# Substitutions in a minibinder against a hemerythrin-like protein

The target is a hemerythrin-like domain-containing protein from Chytridiomycetes.

Target sequence: MDPYTNWSATLKSFHDHFRRDLCRLIQEAESLKRKSPKPLLRSTAQYLSYLHTHHTIEDRRIFPFLARKMDVSGFAKDHKQLEKIMEKIEQTCEEEKRKGERCQEEETFDVEGFTKLLKELRDLVFPHMRLEEDLTAPEKMKSLFSPEEMRLMLS

Starting minibinder: MRLLADFFRLLSRAPSGDGELSEEEFRKIARFARQFPPSVRSWIFEFLREYARRNPPLREEFRKLERQ

Predicted starting complex, target first:
């Protein structure tokens, strides 16, 4: 099996999941109305935990491998920028969880502000994911790495 | 492909709803991950390793699963 195509397809599959799920979260936020925000906040916290995990693998394993042959400083800079917006969203999820634990059901949830944060994340992470996919396309990776090197990434 | 989408669906079904996986859920997901072709399986196990690193109660569970 072609290691360059396997790499590209696997990366895109992870990114397609994260793109689809963020769109779903935004739609859920936009349609929340007067429903409890707890399911939305729970799903968002889970999404961010998985996205952090994915970015950490990229920072720790994938980008150092790519850095042997290409400039990855833009990817790392993007992750630092993304971390800031992700932290804001995580803090909101945690604050709303604490309100629920204190039985303060009547406090309003700023769904419009939360939705704006999710859209800010989308506007930053979607171009970032596309750039990673474009810069590591099979033809580019074939010009930089041997099949053996590709198979050893993440081994 | 469809299998990786199924992997993320399993991750999303955590019953606690806090965004954290229980040990049982983590084991189920890791067992499911063994069905993938080797290259995709390596990506998934790195994902699980890093998730466990960020969630200390799961670190011992990952070490056990890694030996399998």
């Amino acid at each position: 099996m072609d290691p360059y195509t396997n790499w590209s397809a696997t990366l895109k599959s992870f990114h397609d999941h994260f793109r689809r799920d963020l769109c779903r979260l935004i739609q859920e936020a936009e349609s929340l109305k007067r429903k409890s925000p707890k399911p939305l906040l729970r799903s968002t916290a889970q999404y961010l935990s998985y996205l952090h995990t994915h970015h950490t693998i990229e920072d720790r394993r994938i980008f150092p491998f790519l850095a042997r042959k290409m400039d990855v400083s833009g990817f790392a800079k993007d992750h630092k920028q993304l971390e800031k917006i992700m932290e804001k969203i995580e803090q909101t999820c945690e604050e709303e969880k604490r309100k629920g634990e204190r039985c303060q059901e009547e406090e309003t949830f700023d769904v419009e502000g939360f939705t704006k944060l999710l859209k800010e994340l989308r506007d930053l992470v979607f171009p970032h994911m596309r750039l990673e996919e474009d810069l590591t396309a099979p033809e580019k990776m074939k010009s930089l790495f041997s099949p053996e090197e590709m198979r050893l990434m993440l081994s | 492909m469809r299998l990786l989408a199924d992997f993320f669906r399993l991750l999303s079904r955590a019953p606690s709803g806090d965004g954290e996986l229980s040990e049982e859920e983590f084991r189920k997901i890791a067992r499911f991950a063994r069905q993938f072709p080797p290259s995709v399986r390596s990506w998934i196990f790195e994902f699980l390793r890093e998730y466990a690193r960020r969630n200390p109660p799961l670190r011992e569970e990952f070490r056990k699963l890694e030996r399998q």

Every structure here is a model, and whether a change strengthens, weakens or maintains binding is decided by computation, not measurement.

## Ala14→Glu + Phe47→Tyr

What happens with an acid in a binder loop and an extra hydroxyl in helix 3?

Prediction: The mutant scores far below the starting design, which remains the reference, and has no reliable binding mode. Ala14 only grazes the target's Gln46, whereas Phe47 nestles among target Phe14, Tyr50, Thr53 and Ile57. Burying a hydroxyl there may be costly, though either substitution could be responsible.

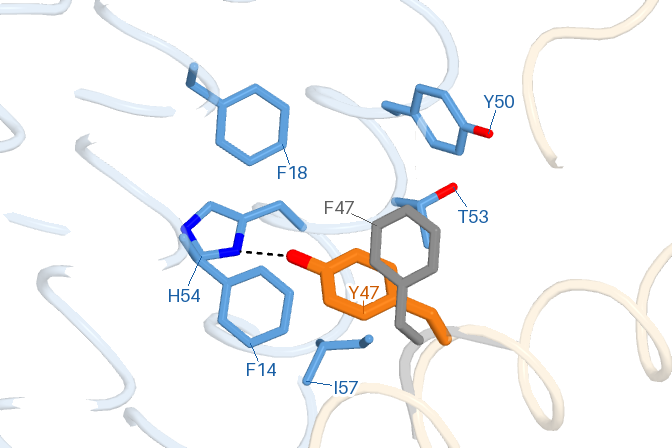
Phe47→Tyr near target Phe14, Tyr50, Thr53 and Ile57, with the old side chain gray, the new one orange and target residues blue. Here and below, any dashes link polar atoms that lie close in one sampled model; the description keeps to bonds found in a majority of the models.

## Trp43→Met + Glu46→Leu

How do two aliphatic side chains fare in helix 3?

Prediction: This pair ranks far higher and becomes the reference. Met43 keeps Trp43's contacts with target Thr10, Phe14 and Leu154 but gives up Trp7, Leu11 and Ile62. Position 46 trades a salt bridge with target Arg61 for nonpolar contact with Ile57 and Leu154. A slimmer, flexible residue beside a new hydrophobic one may fit this patch better.

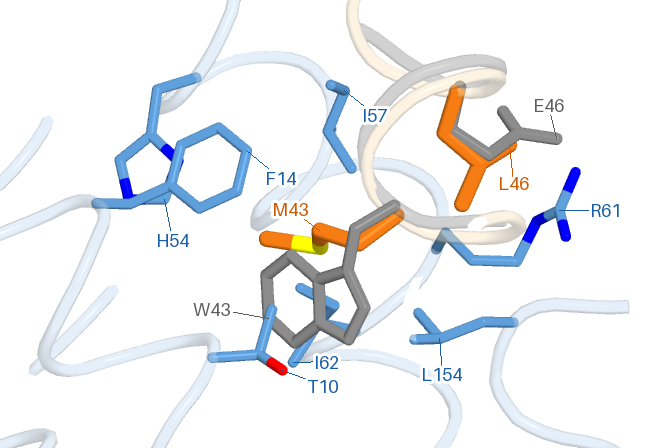
Trp43→Met + Glu46→Leu with target Thr10, Phe14, Ile57, Arg61 and Leu154.

## Leu4→Val + Ser39→Gly

What comes of shrinking residues in helices 1 and 3?

Prediction: The mutant scores about level with the reference and is not kept. Leu4 rests against target Ser13, and Val4 adds Phe14 and His17. Gly39 loses the backbone hydrogen bond that Ser39 makes to target Asn6, so gains and losses may cancel.

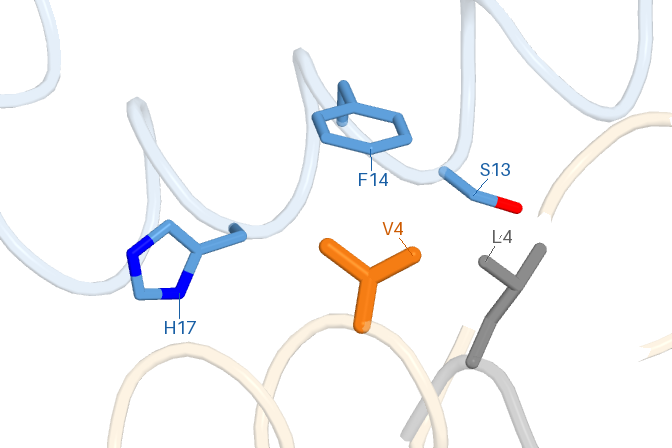
Leu4→Val beside target Ser13, Phe14 and His17.

## Phe8→Tyr + Lys28→Ala

What if helix 1 gains a hydroxyl and helix 2 loses a charge?

Prediction: The design falls far below the reference, with no dependable placement on the target. Phe8 lies against target Ser13, Phe14 and His17, while Lys28 has no lasting target contact. That makes the new hydroxyl the likelier cause, although Lys28 could matter to the binder's fold.

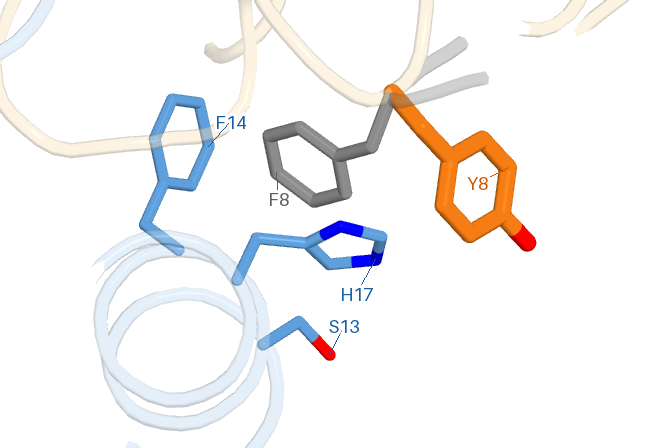
Phe8→Tyr, laid onto the earlier design's pose, with target Ser13, Phe14 and His17.

## Ala5→Asp + Gly17→Glu

How do added acids in helix 1 and the following loop compare?

Prediction: They rank higher and are carried forward. Ala5 has no regular partner, but Asp5 forms a salt bridge with target Arg20. Glu17, like the glycine, only brushes target Arg42. Acids near these arginines plausibly help, even though binder Glu50 loses its salt bridge to target Arg60.

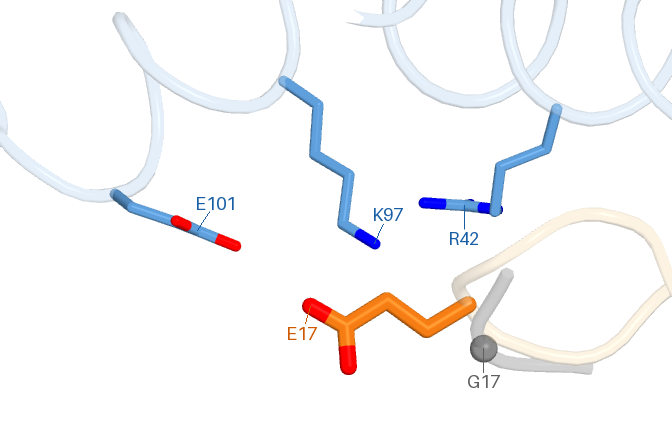
Gly17→Glu with target Arg42, Lys97 and Glu101.

## Pro15→Lys + Leu21→Thr

What is the effect of making two loop residues polar?

Prediction: The ranking hardly moves, and the reference stays. Pro15 sits against target Arg42 and Gln46, which Lys15 scarcely reaches, and Thr21 drops Leu21's contact with target Tyr50. New contacts elsewhere, including a hydrogen bond from binder Asp5 to target His17, may compensate.

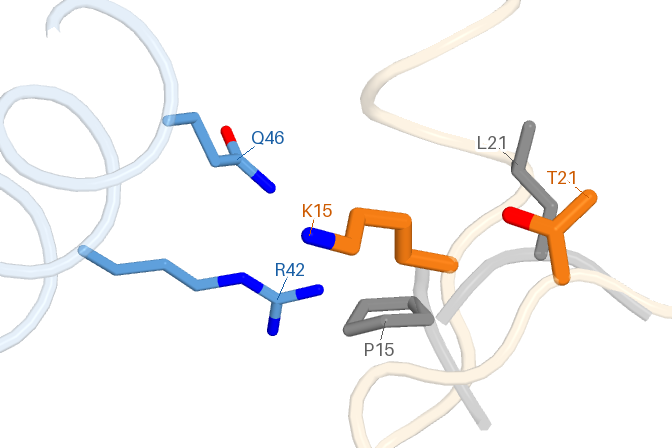
Pro15→Lys + Leu21→Thr near target Arg42 and Gln46, with the old binder laid onto the new pose.

## Asp18→Leu + Ser39→Leu

What does leucine do at a loop site and in helix 3?

Prediction: The mutant scores far below the reference, and its position on the target is uncertain. Asp18 only skims target Ala45 and Lys97, while Ser39 touches target Met1 and hydrogen-bonds through its backbone to Asn6. Since glycine was tolerated at 39, leucine may be too bulky, though losing the acid could also count.

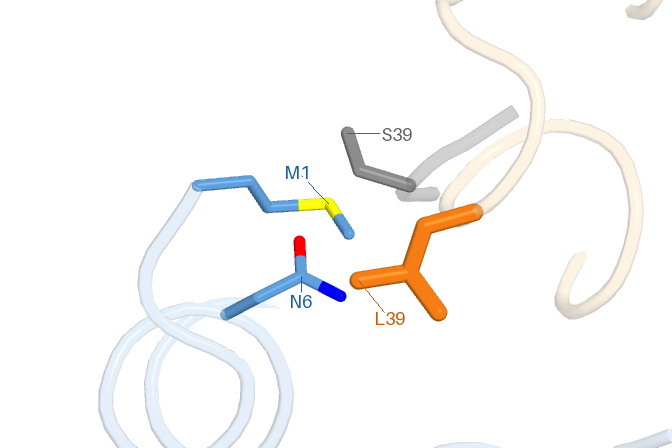
Ser39→Leu, laid onto the earlier design's pose, with target Met1 and Asn6.

## Phe7→Tyr + Leu11→Thr

How does helix 1 respond to two hydroxyl-bearing residues?

Prediction: It yields a design that ranks far lower. Neither residue at 7 steadily meets the target. Thr11 still touches target Tyr50 and keeps Leu11's backbone hydrogen bond to Gln46, but loses the one to Tyr50. Binder Phe47 also parts from target Phe14. A short, polar residue may support this hydrophobic cluster poorly, or Tyr7 may disturb the fold.

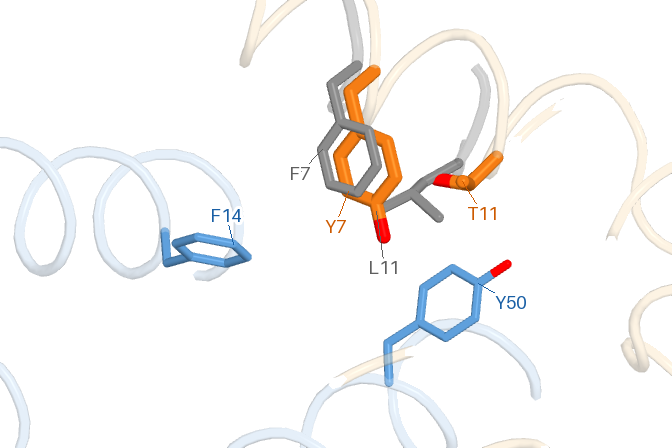
Leu11→Thr + Phe7→Tyr with target Phe14 and Tyr50.

## Ser12→Gln + Glu20→Gln

What changes with glutamine at two loop positions?

Prediction: The mutant roughly ties with the reference and is set aside. Gln12 settles against target Asp21 and Arg24, where Ser12 made only glancing contacts. Gln20 loses Glu20's hydrogen bond to target Ser49. These polar exchanges seem to balance, or to matter little.

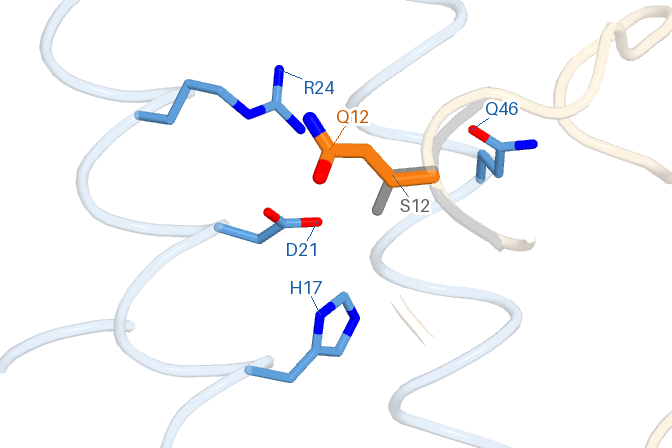
Ser12→Gln among target His17, Asp21, Arg24 and Gln46.

## Leu4→Val + Ile44→Met

How does valine in helix 1 combine with methionine in helix 3?

Prediction: The combination scores above the reference and replaces it. Val4 again adds target Phe14 and His17 to Ser13, and Met44 just reaches Phe14, where Ile44 had no steady contact. The binder shifts, bringing its Phe8 against target Phe18 and Tyr50. Val4 only tied when paired with Gly39, so the gain may come from Met44 or from the pair reseating the helices.

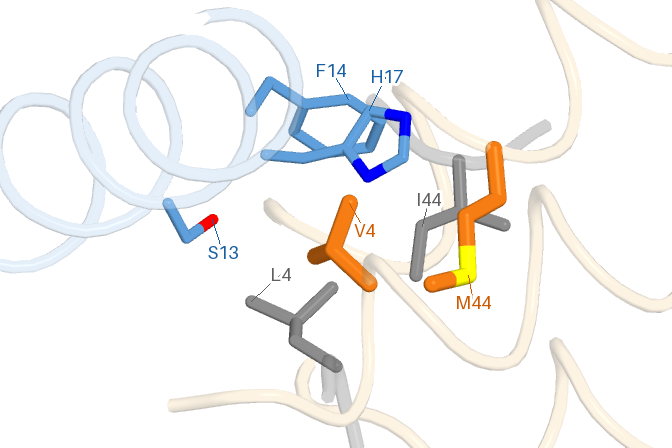
Leu4→Val + Ile44→Met with target Ser13, Phe14 and His17.

## Phe8→Leu + Leu46→Pro

What follows from leucine in helix 1 and proline in helix 3?

Prediction: The mutant ranks far lower, with no trustworthy model of the complex. Phe8 now fits among target Phe14, His17, Phe18 and Tyr50, an aromatic site that leucine may underfill. Leu46 lies on target Ile57, and proline there could distort the binder's helix. Either would explain the drop.

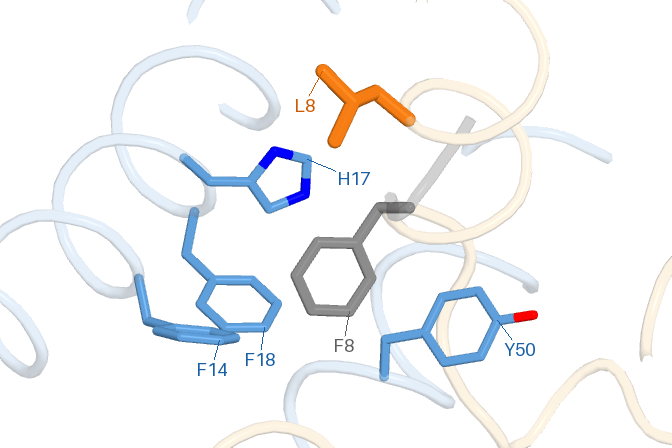
Phe8→Leu, laid onto the earlier design's pose, with target Phe14, His17, Phe18 and Tyr50.

## Phe8→Asn + Arg54→Ser

How do small polar residues perform at 8 and 54?

Prediction: They score far below the reference and leave the docking unresolved. Asparagine would put a small amide where Phe8 meets the target's rings, probably sacrificing hydrophobic burial. Arg54, which hydrogen-bonds to target Thr53, is replaced too and may share the blame.

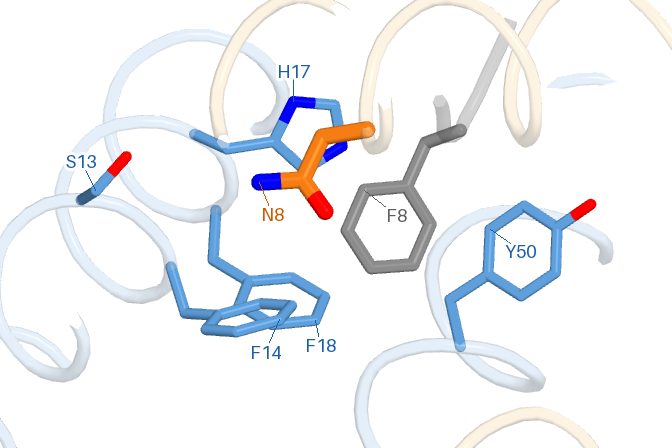
Phe8→Asn with target Ser13, Phe14, His17, Phe18 and Tyr50.

## Met43→Phe + Phe47→Lys

What if helix 3 takes a ring at 43 and a charge at 47?

Prediction: The design ranks far lower, and no convincing complex emerges. Phe47 is surrounded by target Phe14, Phe18, Tyr50, Thr53, His54 and Ile57, so lysine would probably bury a charge. A rigid ring may also crowd the spot where Met43 meets target Phe14 and Ile57.

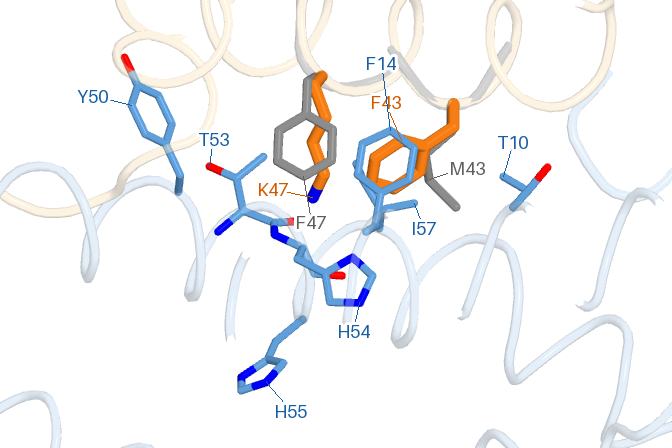
Phe47→Lys + Met43→Phe, laid onto the earlier design's pose, with target Phe14, Tyr50, Thr53, His54 and Ile57.

## Met1→Gln + Met43→Ile

What results from replacing the methionines at the N-terminus and in helix 3?

Prediction: This mutant scores below the reference. Gln1 hydrogen-bonds to target Ser13, replacing Met1's backbone bond to Arg20. Ile43 keeps target Phe14 but swaps Ile57 for Leu154, and binder Val4 and Asp5 lose their contacts with target His17. Branched isoleucine may adapt less well than methionine, though the two effects cannot be separated.

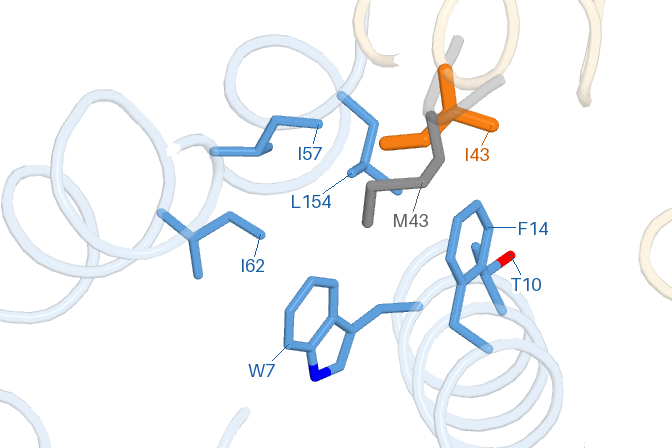
Met43→Ile with target Thr10, Phe14, Ile57 and Leu154.

## Asp5→Asn + Phe8→Tyr

How do two conservative substitutions in helix 1 fare?

Prediction: Together they rank far lower. Asn5 keeps the hydrogen bond to target His17, but the salt bridge with Arg20 becomes a hydrogen bond. Tyr8 touches the same target rings as Phe8, while binder Phe47 loses target Phe18. The retained contacts hardly explain so large a fall, which may reflect the missing charge or a poorly accommodated hydroxyl.

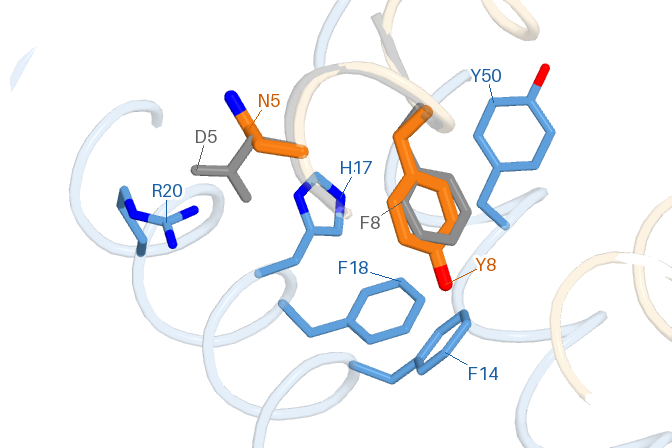
Phe8→Tyr + Asp5→Asn with target Phe14, His17, Phe18, Arg20 and Tyr50.

## Leu11→Met + Glu50→Leu

What do methionine in helix 1 and leucine in helix 3 bring?

Prediction: The mutant scores above the reference and takes its place. Met11 preserves Leu11's packing and backbone hydrogen bond with target Tyr50. Glu50, no longer paired with target Arg60, touches only Thr53, whereas Leu50 also covers Thr56 and Ile57. That broader nonpolar contact is a plausible source of the gain, though Met11 may contribute.

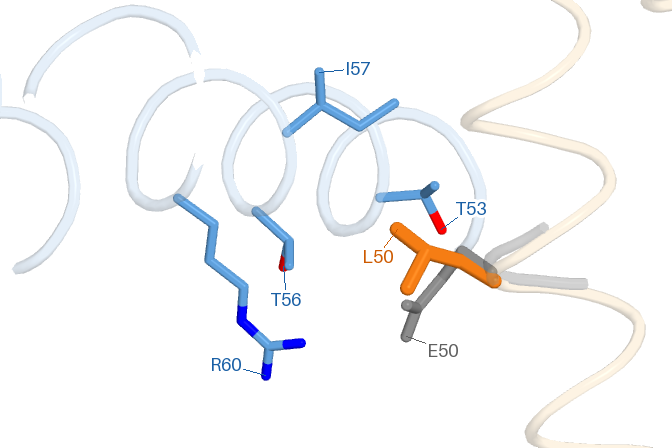
Glu50→Leu with target Thr53, Thr56, Ile57 and Arg60.

## Phe8→Tyr + Ser42→Asn

What happens when tyrosine in helix 1 accompanies asparagine in helix 3?

Prediction: The pair ranks far lower and has no well-defined binding mode. Ser42 rests on target Leu154, where a larger polar group may fit badly, and Phe8 occupies the target's aromatic site. Tyr8 has now accompanied a large drop with three different partners, which points toward the hydroxyl without isolating it.

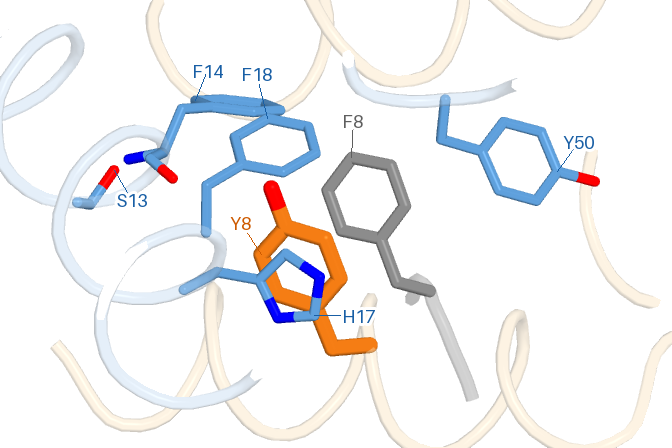
Phe8→Tyr, laid onto the earlier design's pose, with target Ser13, Phe14, His17, Phe18 and Tyr50.

## The final design and what the target favors

The best design overall is the Leu11→Met + Glu50→Leu mutant, which also carries Leu4→Val + Ala5→Asp + Gly17→Glu + Trp43→Met + Ile44→Met + Glu46→Leu. It ranks far higher than the start, and its interface is predicted with confidence.

Final sequence: MRLVDDFFRLMSRAPSEDGELSEEEFRKIARFARQFPPSVRSMMFLFLRLYARRNPPLREEFRKLERQ

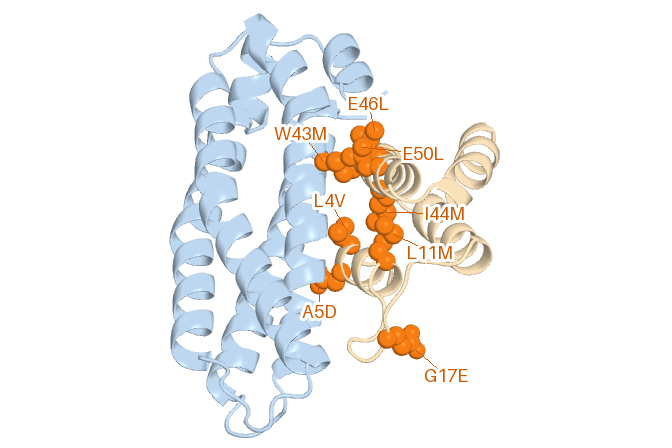
The final complex, with the target pale blue, the binder pale orange and side chains that differ from the start as orange spheres.

Because substitutions came in pairs, preferences at single positions are inferences. The predictions favor phenylalanine at binder positions 8 and 47, both against target Phe14, Phe18 and Tyr50. Around them they favor aliphatic side chains: valine at 4 and methionine at 43 and 44 on target Phe14, leucine at 46 and 50 on target Ile57, and methionine or leucine at 11 on target Tyr50.

At the edges, the models favor an acid at binder position 5 for target His17 and Arg20, and small residues at 39 and 42. The loop after helix 1 holds target Arg42 through backbone hydrogen bonds and a salt bridge from Asp18, while positions 12, 15, 20 and 21 appear more forgiving.

The predictions argue against replacing either central phenylalanine, even with tyrosine. They also disfavor a short polar residue at 11, bulk at 39, rings or branching at 43, and proline within helix 3.